The target is a monooxygenase.

Target sequence: MDSDLIVVGGGPVGAALGLLLPRHGLRAIVLEATEFPRDKPCGEGLLPSGARILQDLGVDLRAAGFPPLAGVRYRLGEAGRAGSALGRFSSGCGFGVRRLRLDAILAEKAGVRTGVRVTDVRTDPRGVAVETSQGQLRARAVIGADGLRSRVRDWLGWTHPPTGAARYGLVGHVHVPDLDWGEIRVTLLDEVEVYAAPAGPSELLVAVLGARGSLRRPGASVMDSYREFSARAHPELASADLTGRVWGAGPFAVRPGAVAGGRVFLAGDAAGFLDPLTGDAISAGLNQALALSGFLAHDLDSAPSRYRRWWAAQWRRRRFVSHLARTLTGSSHLAGRAMRGANRRPQALTSLLEVNDGSRPLWRIGLRDWAALGGFAARRS

Starting minibinder sequence: MDFFEFEELIHYALIEVLDALKAYEKTFGPASDKTTKLFADALAALFLIEKDFYERWRKKNGL

All structures and effects described here are predictions from a model, and none has been checked by experiment.

## Mutant 1: E to V at position 7

Changing E to V at position 7, in the binder's first helix, leaves predicted affinity about the same. E7 forms a salt bridge with target R316, whereas valine only grazes that arginine. The binder's neighboring E8 picks up a salt bridge to R316 in this mutant, which may make up for the loss. The starting design remains the current lead.

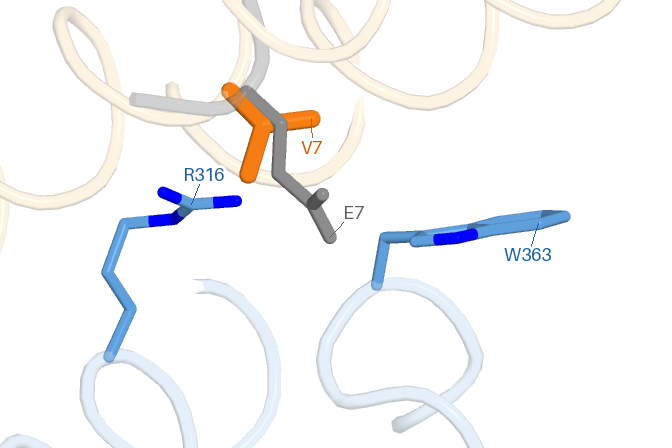
E to V at position 7 near target R316 and W363, with the old side chain in gray, the new one in orange and target residues in blue. Throughout, dashed lines are the polar contacts of just the one model drawn; only those that persist from model to model count as bonds in the text.

## Mutant 2: E to K at position 25

The mutation E to K at position 25, late in the first helix, is predicted to weaken binding. E25 hydrogen bonds to target S331 and rests against target L334, while the lysine cannot be placed reliably. Losing a hydrogen bond acceptor for the serine is a plausible cause, though the uncertain placement makes this tentative. E25 stays.

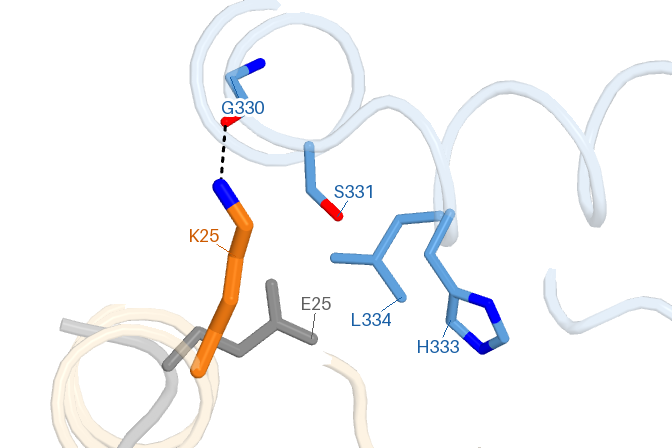
E to K at position 25, with target G330, S331, H333 and L334.

## Mutant 3: E to Y at position 8

With E to Y at position 8, in the first helix, the mutant comes out level with the current lead in the prediction. Glutamate and tyrosine both lie against target R316. An aromatic ring can pair well with arginine, but here it seems only to replace one contact with a comparable one. The mutation is not kept.

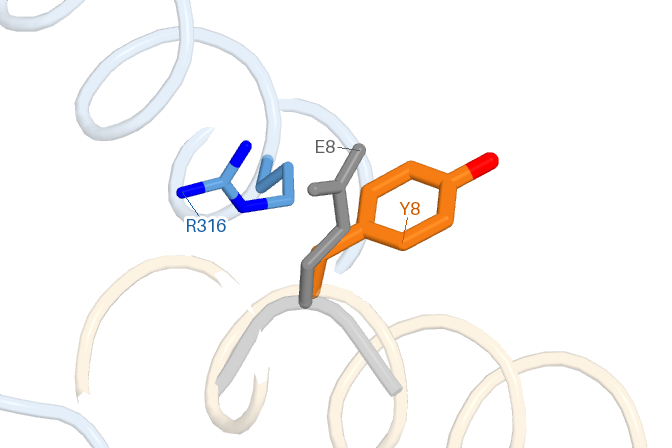
E to Y at position 8, beside target R316.

## Mutant 4: T to S at position 36

In the binder's second helix, T to S at position 36 makes no appreciable difference to predicted binding. Threonine sits against target R337, and serine, which lacks its methyl group, hydrogen bonds to that residue instead. Exchanging a little packing for a polar contact appears to be an even trade, and the current lead is unchanged.

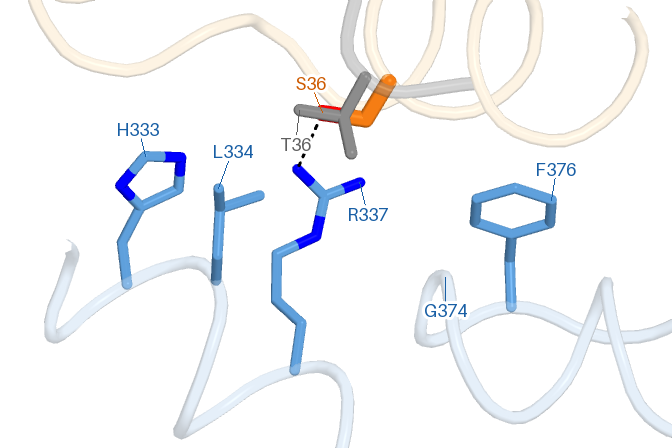
T to S at position 36, with target H333, L334, R337, G374 and F376.

## Mutant 5: T to I at position 36

At the same site, T to I at position 36 is predicted to stabilize the complex greatly. Isoleucine preserves the contact with target R337 and also reaches target H333, L334 and F376.

The larger, nonpolar side chain probably fills a recess that threonine and serine leave partly empty. Even arginine can line such a recess, because the stem of its side chain is hydrocarbon. This mutant becomes the current lead.

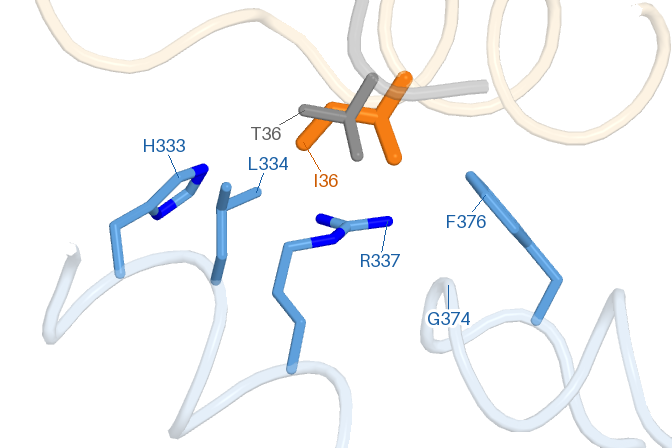
T to I at position 36, with target H333, L334, R337, G374 and F376.

## Mutant 6: L to F at position 14

The mutant with L to F at position 14, midway along the first helix, is predicted to bind worse than the current lead. Leucine touches target F320, and phenylalanine touches both F320 and target L362. The added hydrophobic contact does not explain the decline. One possibility is that the ring is too bulky to let the surrounding surfaces settle together. The mutation is dropped.

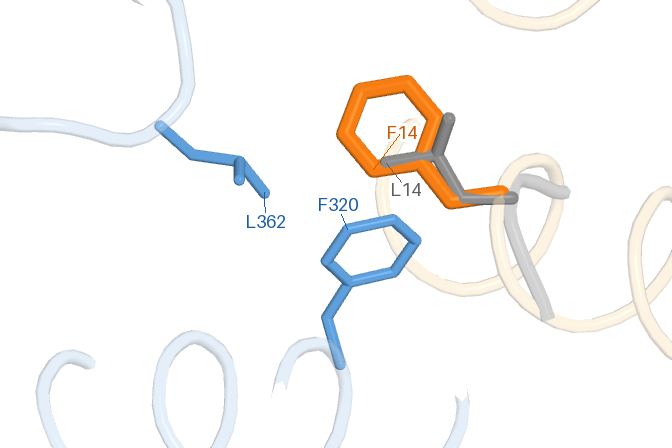
L to F at position 14, near target F320 and L362.

## Mutant 7: K to N at position 22

After the mutation K to N at position 22, in the first helix, predicted affinity is lower. K22 leans on target T327, but asparagine makes no lasting contact with the target. Lysine's long carbon chain likely spans a gap that the short amide cannot, so a charged residue may be valuable simply for its reach. K22 is retained.

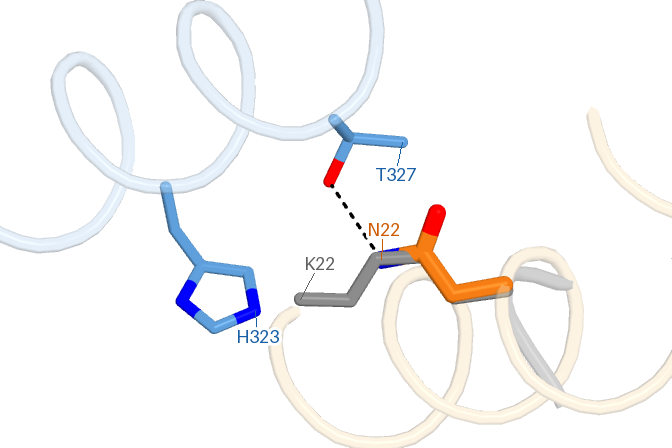
K to N at position 22, near target H323 and T327.

## Mutant 8: E to Q at position 25

Changing E to Q at position 25 leaves predicted binding essentially as it was. Like glutamate, glutamine hydrogen bonds to target S331 and lies against target L334. Nearby, binder I36 loses touch with target H333 at no evident cost.

Taken with the lysine mutant, this suggests that position 25 benefits from glutamate's shape or its ability to accept a hydrogen bond more than from its negative charge. The current lead keeps E25.

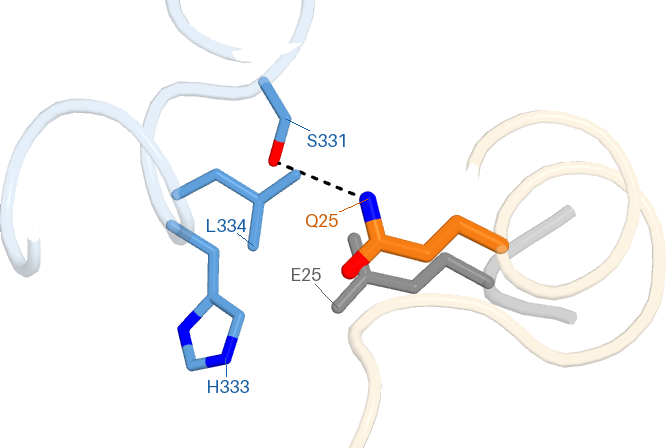
E to Q at position 25, with target S331, H333 and L334.

## Mutant 9: D to N at position 33

The mutation D to N at position 33, near the start of the second helix, is predicted to destabilize the complex. Aspartate forms a salt bridge with target R337, which asparagine reduces to a hydrogen bond. Since the two side chains are nearly the same size, the lost charge is the likely cause. Swapping an acid for its amide is thus tolerated at position 25 but costly here, and D33 stays.

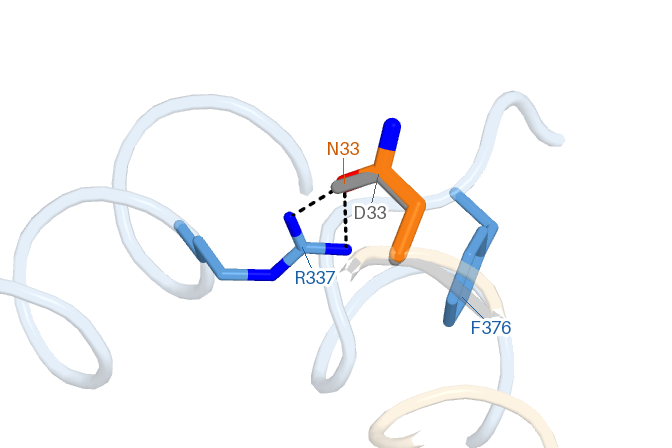
D to N at position 33, near target R337 and F376.

## Mutant 10: K to E at position 51

With K to E at position 51, farther along the second helix, the mutant comes out behind in the prediction. Both side chains rest on target W363, so the contacts alone give no reason. Lysine's longer chain and positive charge may suit the electron-rich tryptophan ring better than a carboxylate does. The current lead retains K51.

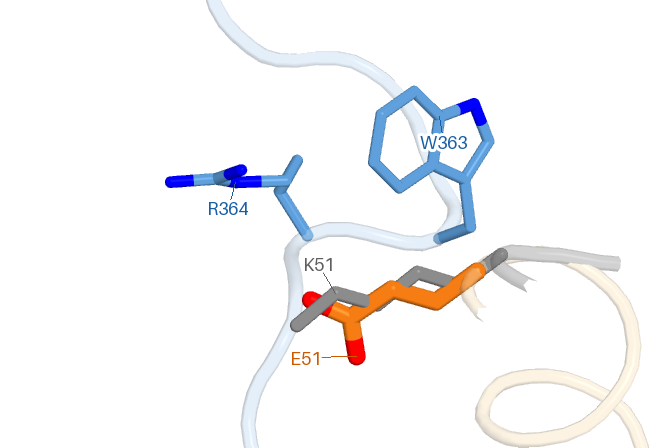
K to E at position 51, beside target W363 and R364.

## Mutant 11: L to A at position 21

In the first helix, L to A at position 21 is predicted to weaken binding sharply. L21 sits against target L334, which binder E25 and I36 also touch. The alanine's placement is uncertain, so the new arrangement cannot be described, but a methyl group is probably too small to complete this hydrophobic cluster. L21 stays.

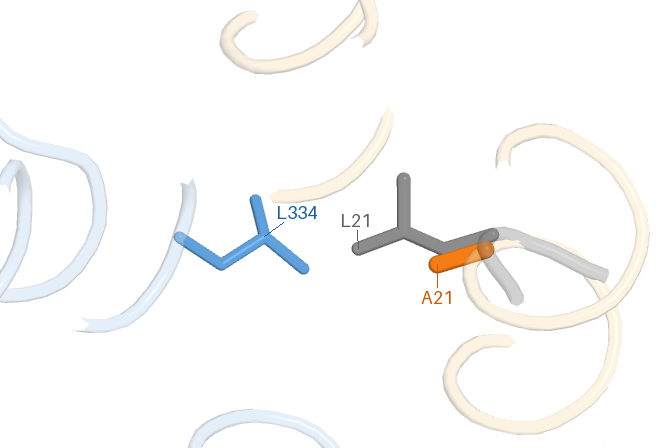
L to A at position 21, beside target L334.

## Mutant 12: F to D at position 4

The mutant with F to D at position 4, at the beginning of the first helix, is predicted to bind better. Phenylalanine lies against target R309. Aspartate maintains that contact and adds a salt bridge to target R316.

This part of the target is rich in arginine, so a small acid plausibly complements it better than a large hydrophobic ring. The mutant, carrying both D4 and I36, becomes the current lead.

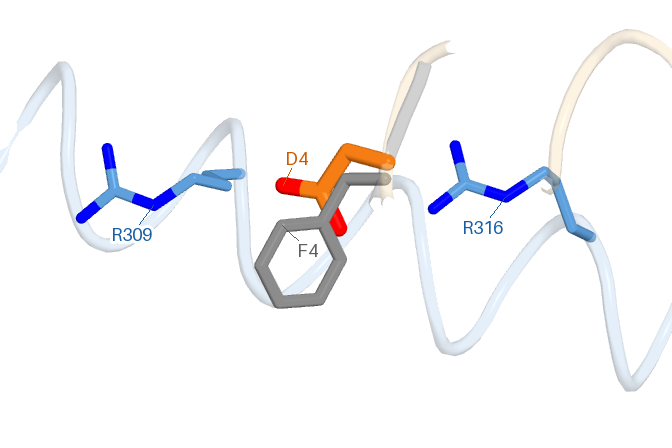
F to D at position 4, with target R309 and R316.

## Mutant 13: L to A at position 14

With L to A at position 14, predicted affinity is much higher. Alanine still touches target F320, as leucine does, and the new contacts appear elsewhere. Binder H11 makes a hydrogen bond to the backbone of target R316, restoring one seen in the starting design. Binder I36 reaches target G374, and binder L43 meets target F320.

Alanine, leucine and phenylalanine now rank from best to worst in order of increasing size. A reasonable inference is that a small residue here lets both helices seat more closely on the target. A14 joins D4 and I36 in the current lead.

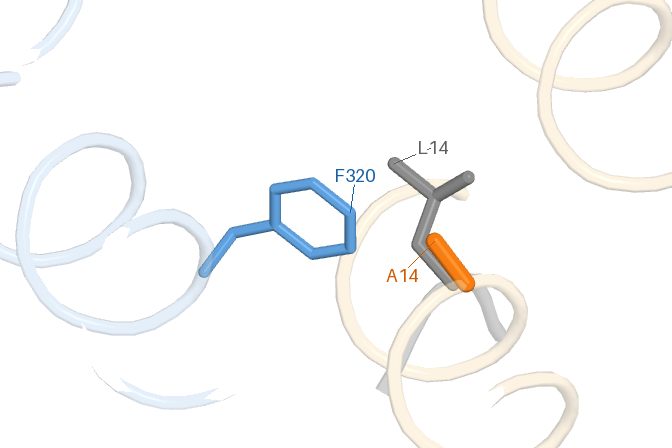
L to A at position 14, beside target F320.

## Mutant 14: F to R at position 47

The mutation F to R at position 47, in the second helix, is predicted to destabilize the complex severely. F47 nestles among target F320, L362, W363 and W370. Arginine loses F320 and stays in touch with the rest, probably at the price of putting a charge in nonpolar surroundings.

Contacts along the first helix change too. Binder D4 and E8 lose their salt bridges to target R316, binder I15 trades target R319 for F320, and binder H11 picks up R319. This suggests that the disturbance spreads well beyond the mutated site. F47 is kept.

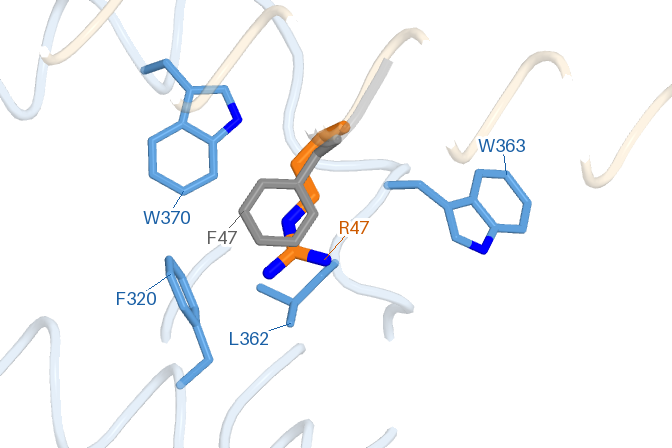
F to R at position 47, among target F320, L362, W363 and W370.

## The resulting design

The best design overall is mutant 13, which combines F to D at position 4, L to A at position 14 and T to I at position 36. It is predicted to bind far better than the starting design, and its interface is modelled with confidence.

Final sequence: MDFDEFEELIHYAAIEVLDALKAYEKTFGPASDKTIKLFADALAALFLIEKDFYERWRKKNGL

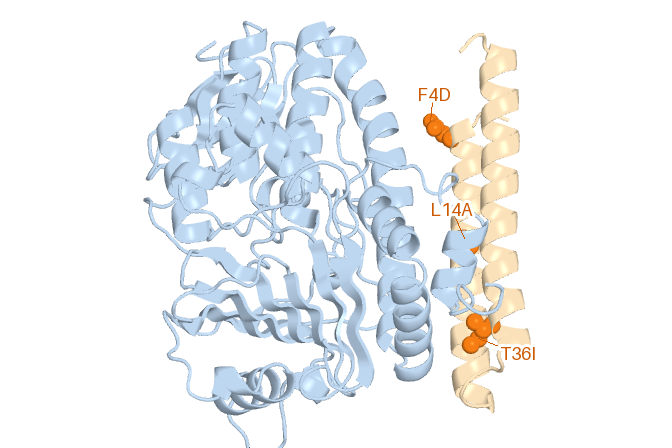
The whole final complex, with the target in pale blue, the binder in pale orange and the side chains that differ from the start as orange spheres.

## What this target wants from a binder

The predictions favor a hydrophobic core with side chains sized to fit. One part covers target F320, W363 and W370, with an aromatic residue at binder position 47, support from L18 and L43, and a small alanine at position 14. The other gathers around target L334, where binder positions 21 and 36 do best with substantial aliphatic side chains, leucine and isoleucine.

Around this core, the predictions favor acids facing the target's arginines: binder D4 near R309 and R316, and binder D33 against R337. Binder E7 and E8 also pair with R316 in the final design, although each tolerates the replacement tried in the starting design. Lysines suit positions 22 and 51, where they meet target T327 and W363, and position 25 accepts glutamate or glutamine.

The changes to avoid, according to the predictions, are above all arginine at position 47 and trimming position 21 to alanine. Extra bulk at 14, a short amide at 22, loss of charge at 33 and charge reversal at 25 or 51 also lower predicted affinity.